# Side-chain changes in a minibinder against RelE

The target is the addiction module toxin RelE.

Target sequence: MRVEYDPDFLKQLKKLDVRIRNRFKKVIIIFSKDPNNSVLNNHKLKDEWVGYRSIDVTNDYRAIYEEVKVGNETFAYFSAFGTHEELYSSIN

Starting minibinder: NSEEFSAEEVIKLLKERIKELSEEIRKSGNVKAFLRAFRIVKKARRRSKRKSPEERLKIAKQAVEEIEEILRKVKEEQQ

Predicted structure:
Amino acid sequence: MRVEYDPDFLKQLKKLDVRIRNRFKKVIIIFSKDPNNSVLNNHKLKDEWVGYRSIDVTNDYRAIYEEVKVGNETFAYFSAFGTHEELYSSIN
Amino acid sequence: NSEEFSAEEVIKLLKERIKELSEEIRKSGNVKAFLRAFRIVKKARRRSKRKSPEERLKIAKQAVEEIEEILRKVKEEQQ
């Protein structure tokens, strides 16, 4: 699975402790080889996040993405990074 | 004959235009161009949250103009 990042995703990631960023680096390698790997807990989101998917990075941190097709290519486009509370208590 | 279109009606038409432009760029197969357009749409959506219809109209108009420019460049590269 090819990966692209929204600038806002990268900003959110840069604000975090280096240990969380390093964990994401490991998670994204697993994701790129097999986005269905059970350790990721990859699943569709509901409500305001319909059309998006979530993968687990830590016990609390999540990376939010959607699949984007262009030409013969499919990308995982990462839009948001944060804790479960930060992502799902947002009303926007 | 003069008809009054609400800001909401114009916004709807501009959103339809954005979809048409984005699809044309997608069909071109130019990955970079499509991702640029895709990011413009996402930024416009974020900026539009909790805004007045008039402000959302300005944001939608700007997004259309930016995506039209991307499409023009894609078509020039294919000439």

Every structure here is predicted, and every verdict on binding comes from evaluating those computed interfaces, not from measurement.

## Helix 2 and the target's strands

The first mutant combines F34I and K42N. On this prediction, the pair would weaken binding. In the starting design, F34 on the binder's second helix rests against target V68 and V70, while K42 hydrogen-bonds to target Y52 and forms a salt bridge with E66. Isoleucine offers less surface, and asparagine has neither lysine's reach nor its charge. The mutant cannot be placed reliably on the target, so its contacts are unknown, and neither change can be singled out.

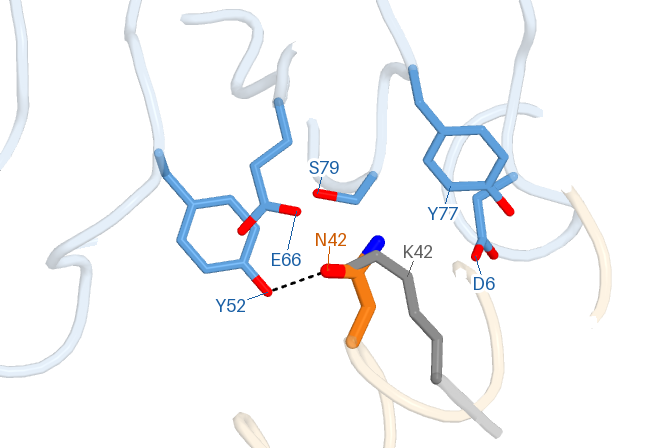
K42N near target D6, Y52, E66, Y77 and S79, with the old side chain gray, the new one orange and target residues blue. These views use one predicted model apiece and draw its polar contacts as dashes; the description keeps to bonds found in a majority of the models.

If F34H, K42Q and R46F were made, binding would probably be compromised. Histidine brings polarity to the contact with the target's valines, and glutamine cannot form the salt bridge of K42. Binder R46 pairs with target D6 and D8, acids that phenylalanine has no way to satisfy. No dependable complex emerges, and the starting sequence remains the working design.

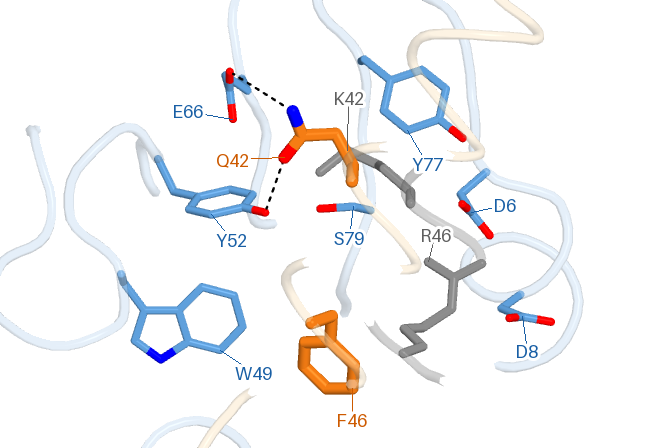
K42Q and R46F with target D6, D8, Y52, E66 and nearby residues.

The short version for R26K, F38L and K42N: likely much better binding. The binder shifts on the target. K26 lies against target V70, where R26 hydrogen-bonded to the backbone of K69. L38 keeps only Y77 of the phenylalanine's target partners, E66, V68 and Y77. N42 leaves target Y52 and E66 to hydrogen-bond with D6 and the backbone of S79.

Elsewhere, binder R45 gains target W49 and Y52 and binder V31 reaches target E73, while the contacts of binder L35 and R39 with target E4 disappear. Smaller side chains at 38 and 42 may let the helix settle differently, but K42N also appears in the weaker first mutant, so the credit belongs to the combination. This becomes the working design.

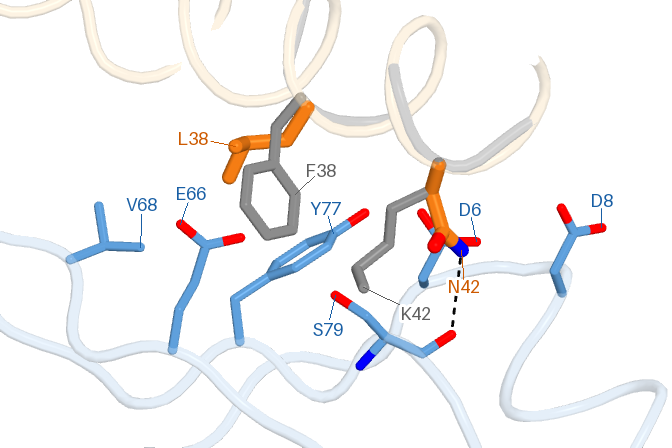
K42N and F38L with target D6, E66, V68, Y77 and S79, the old binder laid onto the new pose.

## Along helix 2 and into the following loop

Here is what L35A, K43E and K49L do in the model: they lower affinity sharply. Binder L35 sits against the rings of target F75 and Y77, which alanine is probably too short to cover. K43 only grazes target D8, but a glutamate there could repel it, and loop residue K49 contacts target S90. With no trustworthy pose, these explanations remain inferences.

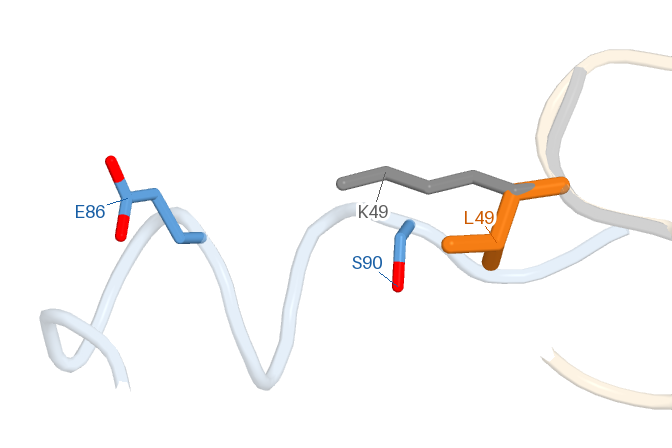
K49L beside target E86 and S90, the variant laid onto the earlier design's pose.

R39V, R45N, R46A and R56H together appear, by prediction, to impair binding severely. Each arginine has a role: R39 touches target P7, R45 engages W49 and Y52, R46 forms a salt bridge with D8, and R56, on helix 3, meets target N92. The replacements are all shorter and give up positive charge facing an acidic part of the target. The model finds no convincing arrangement, and the loss cannot be divided among them.

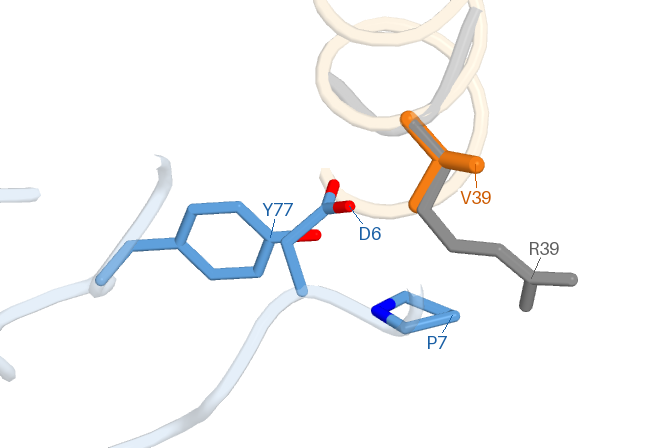
R39V near target D6, P7 and Y77, the variant laid onto the earlier design's pose.

On this prediction, V31H and R46D would make binding far weaker. Binder V31 nestles against target V70 and E73, where histidine would be bulkier and more polar. R46D turns the salt-bridge partner of target D8 into a like charge. Repulsion is a plausible cause, though the docking is too uncertain to show it.

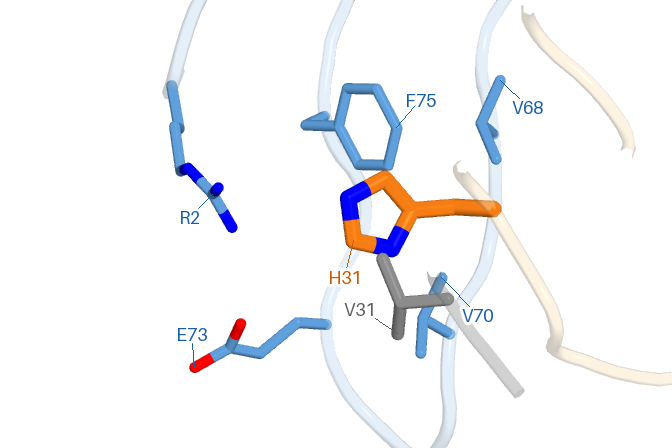
V31H among target V68, V70, E73 and F75.

With V31T, F34W, R45Q and K49A, binding would probably be badly compromised. Threonine adds a hydroxyl beside target V70, and tryptophan needs more room over V68 and V70. Glutamine shortens the side chain that reaches target W49 and Y52, and alanine trims the one touching S90. The mutant has no reliable placement to tell these effects apart.

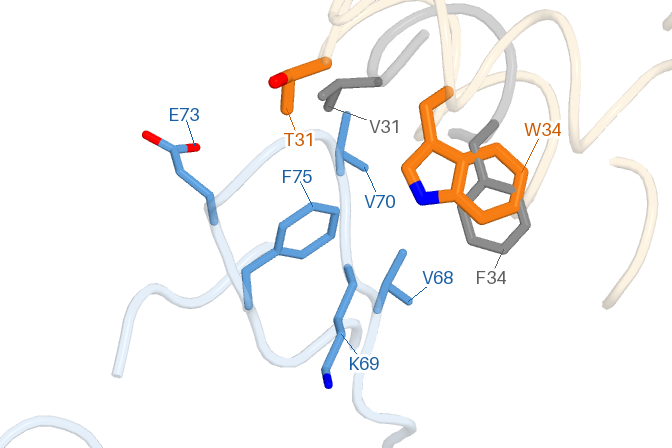
F34W and V31T near target V68, V70, E73 and F75.

## The aromatic patch and its edges

The short version for K26Y, L38K and R50S: likely much worse binding. L38K puts a charge where leucine covers target Y77, and K26Y brings a bulky ring to the contact with target V70. Binder R50 only brushes target N92, so it has little direct contact to lose. The charge at 38 is a reasonable suspect, but the modelled complex is too doubtful to confirm it.

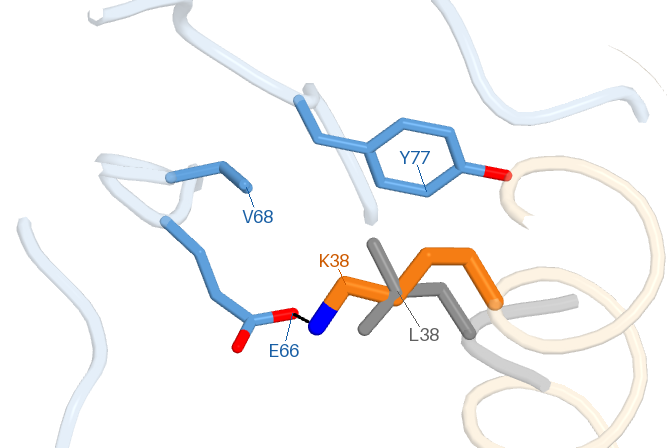
L38K with target E66, V68 and Y77.

L35A and R50I lower the predicted affinity steeply. Again no credible pose forms. Since binder R50 makes only a glancing contact with target N92, the likelier cause is the loss of leucine against target F75 and Y77. Both mutants carrying L35A fare very poorly, although neither tests it alone.

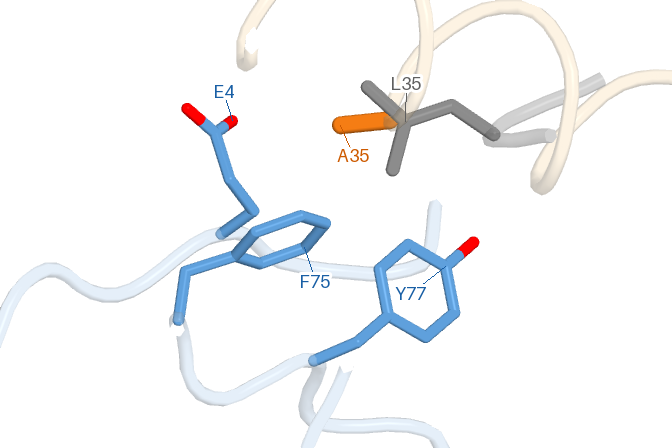
L35A facing target E4, F75 and Y77.

L35F, K49R and R50H appear to impair modelled binding greatly. F35 keeps target F75 and Y77 and adds E4. In the loop, R49 only skims target E86 and S89, where lysine rested on S90, and H50 has no lasting partner. Binder V31 also loses target E73, and binder N42 its hydrogen bond to the target's S79 backbone. The larger ring may nudge the helix, or the loop changes may be responsible. Either way, an extra contact at 35 does not ensure a better interface.

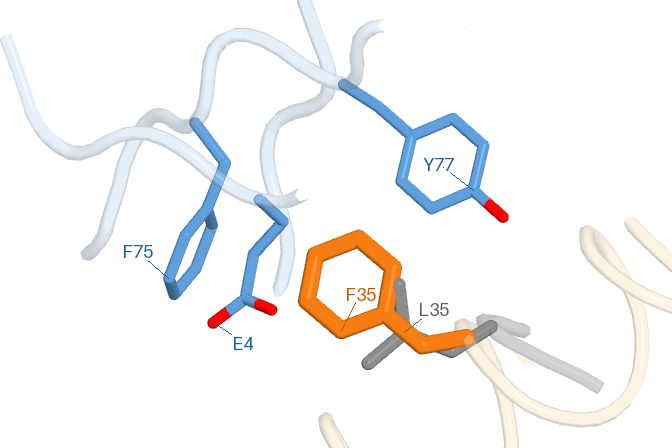
L35F against target E4, F75 and Y77.

On this prediction, L38V, N42F, K43A and K49L would weaken binding greatly. Valine has less reach toward target Y77, and the side chain of F42 cannot replace asparagine's hydrogen bonds to target D6 and S79. The lighter contacts of binder K43 with target D8 and binder K49 with target S90 are also at stake. The binder's position is left unresolved.

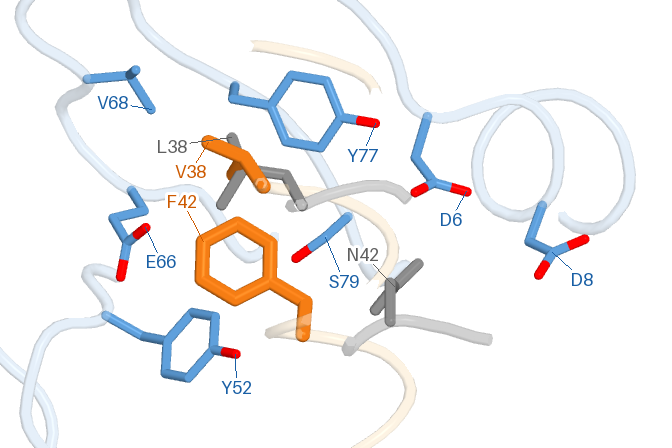
N42F and L38V with target D6, Y52, E66, V68, Y77 and S79.

If V31F, L35F, N42L and R50H were made, binding would probably suffer heavily. Phenylalanines a helical turn apart may crowd the surface around target V70, F75 and Y77. Leucine at 42 is about the size of asparagine but lacks its hydrogen-bonding amide, and H50 alters a marginal contact with target N92. No firm pose results, so the design carrying R26K, F38L and K42N stays in place.

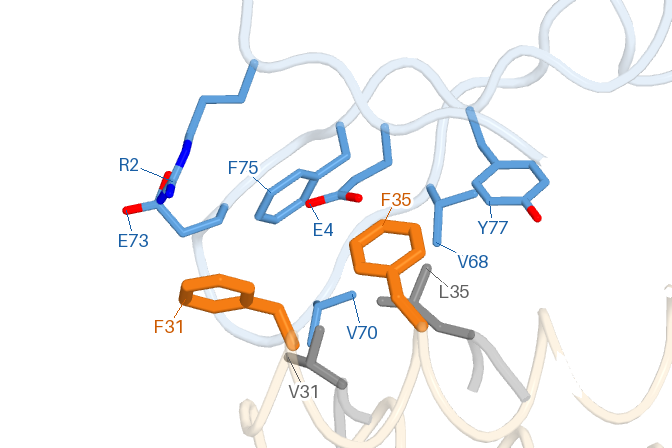
L35F and V31F near target E4, V70, E73, F75 and Y77.

## From the target's D6–D8 stretch across to V70

The short version for E9A and R39Y: likely better binding. Binder position 9, on helix 1, makes no sustained target contact with either residue. Where R39 touched only target P7, Y39 lies across D6, P7 and D8 and hydrogen-bonds to D8. A broad ring with a polar tip seems well suited to a proline flanked by acids.

Binder N42 rearranges too, trading target D6 and the S79 backbone for hydrogen bonds with Y52, E66 and the S79 side chain. The tyrosine is the likelier source of the gain, though E9A could act indirectly. Both changes enter the working design.

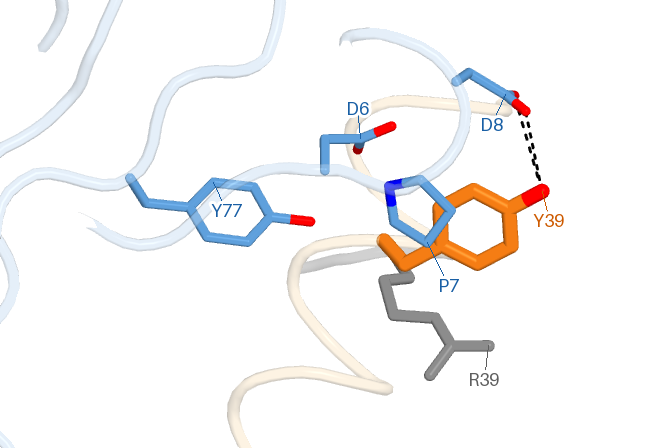
R39Y with target D6, P7, D8 and Y77.

In the model, F5E, E16K, F34V and A63S raise affinity. Binder positions 5, 16 and 63 have no steady hold on the target before or after. V34 retains target V70 but gives up V68, and binder L38 now reaches target V68 and F75 as well as Y77. Binder K26 loses target V70, and binder V31 loses target E73.

Removing the ring may give L38 room to sit more fully on the strands. Smaller is not automatically better, though: the similar F34I belongs to a weaker mutant in a different background, and the distant changes may contribute here. All four are carried forward.

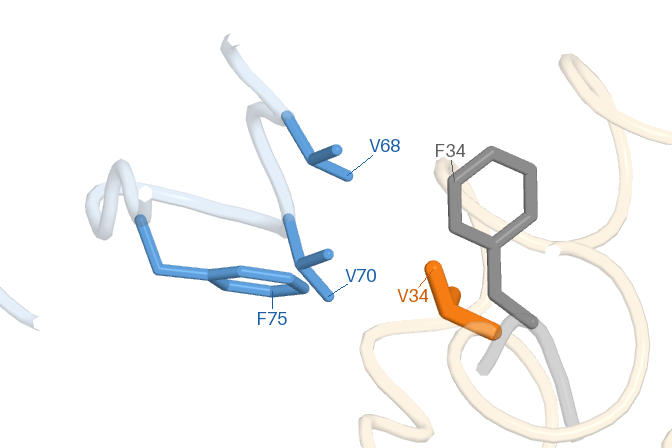
F34V beside target V68, V70 and F75.

Y39M, R45M and S48I appear to impair predicted binding. M39 touches only target P7, losing the tyrosine's spread over D6 and D8 and its hydrogen bond. M45 still leans on target W49 but cannot hydrogen-bond to the E48 backbone as arginine does. I48 loses serine's faint contact with target N92. Binder N42 returns to target D6 and the S79 backbone, which supports the inference that Y39 helps steer it toward Y52 and E66.

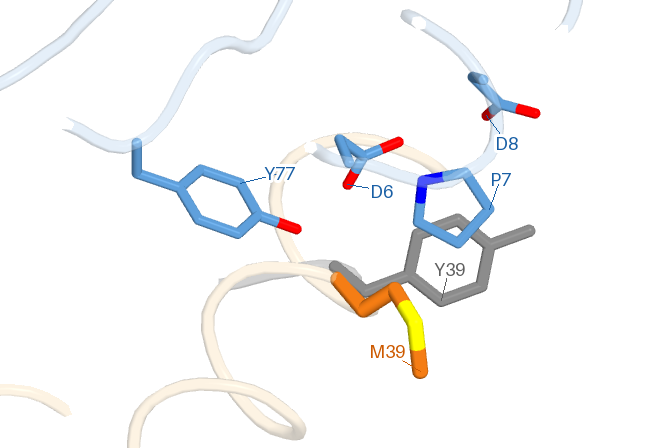
Y39M with target D6, P7, D8 and Y77.

## The centre of the contact face

On this prediction, G29L and L38K would make binding weaker. Loop residue L29 rests on target V70, which glycine scarcely reached. K38 keeps target V68 and Y77 and forms a salt bridge with E66, but loses F75. The hydrogen bonds from binder Y39 to target D8 and from binder N42 to target S79 also vanish. The new salt bridge may not repay the disturbed packing, in keeping with the earlier L38K mutant, although replacing a loop glycine could carry its own cost.

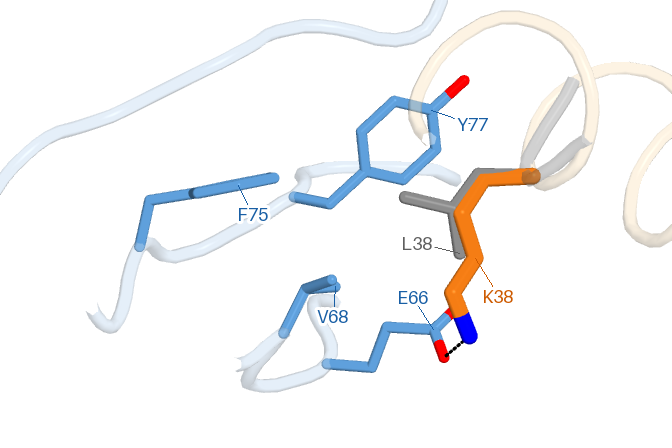
L38K among target E66, V68, F75 and Y77.

If V34E and N42H were made, binding would probably be far poorer. E34 still touches target V70, but sets a charge against a nonpolar side chain. H42 hydrogen-bonds to target E66 without asparagine's links to Y52 and S79. The binder shifts: its L35 picks up target V70, its L38 leaves F75, and its R45 loses both E48 and W49. Either change could drive the movement, and neither is kept.

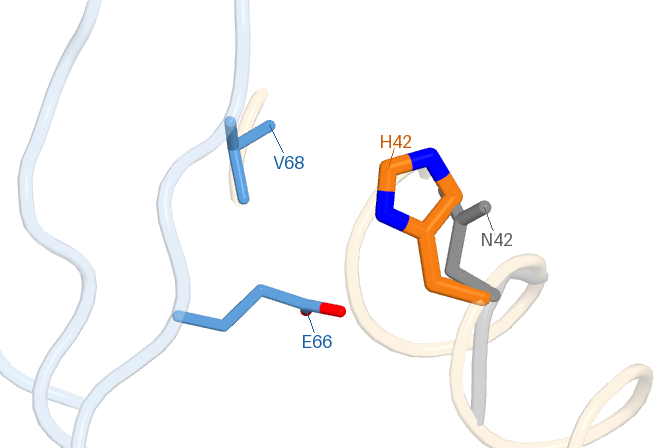
N42H with target E66 and V68, the old binder laid onto the new pose.

## What the target asks of a binder

The best design overall carries F5E, E9A, E16K, R26K, F34V, F38L, R39Y, K42N and A63S. Its interface is modelled with confidence, and it is predicted to bind far better than the start.

Final minibinder: NSEEESAEAVIKLLKKRIKELSEEIKKSGNVKAVLRALYIVNKARRRSKRKSPEERLKIAKQSVEEIEEILRKVKEEQQ

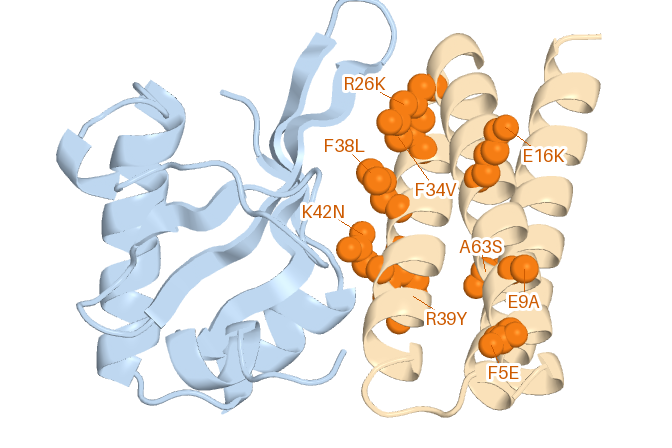
The whole final complex, with the target pale blue, the binder pale orange and side chains that differ from the start as orange spheres.

The predictions favor an interface carried by the binder's second helix, nonpolar at one end and polar at the other. Modest aliphatic side chains suit the target's strands: valines at binder 31 and 34 against target V70, leucine at 35 against E4, F75 and Y77, and leucine at 38 against V68, F75 and Y77.

Farther along, they favor tyrosine at binder 39 across target D6, P7 and D8, and asparagine at 42, a compact hydrogen-bond partner for target Y52, E66 and S79. Arginine at binder 45 serves target W49 and the E48 backbone, and arginine at 46 pairs with target D6 and D8. Binder R50 adds a backbone-to-backbone hydrogen bond with target N92.

The predictions disfavor charge at binder 34 or 38, alanine or phenylalanine at 35, bulky or polar replacements at 31, hydrophobic or ring-bearing residues at 42, and loss of the arginines at 45 and 46. Every mutant combines several changes, so these preferences are inferences from combinations and may depend on the surrounding sequence.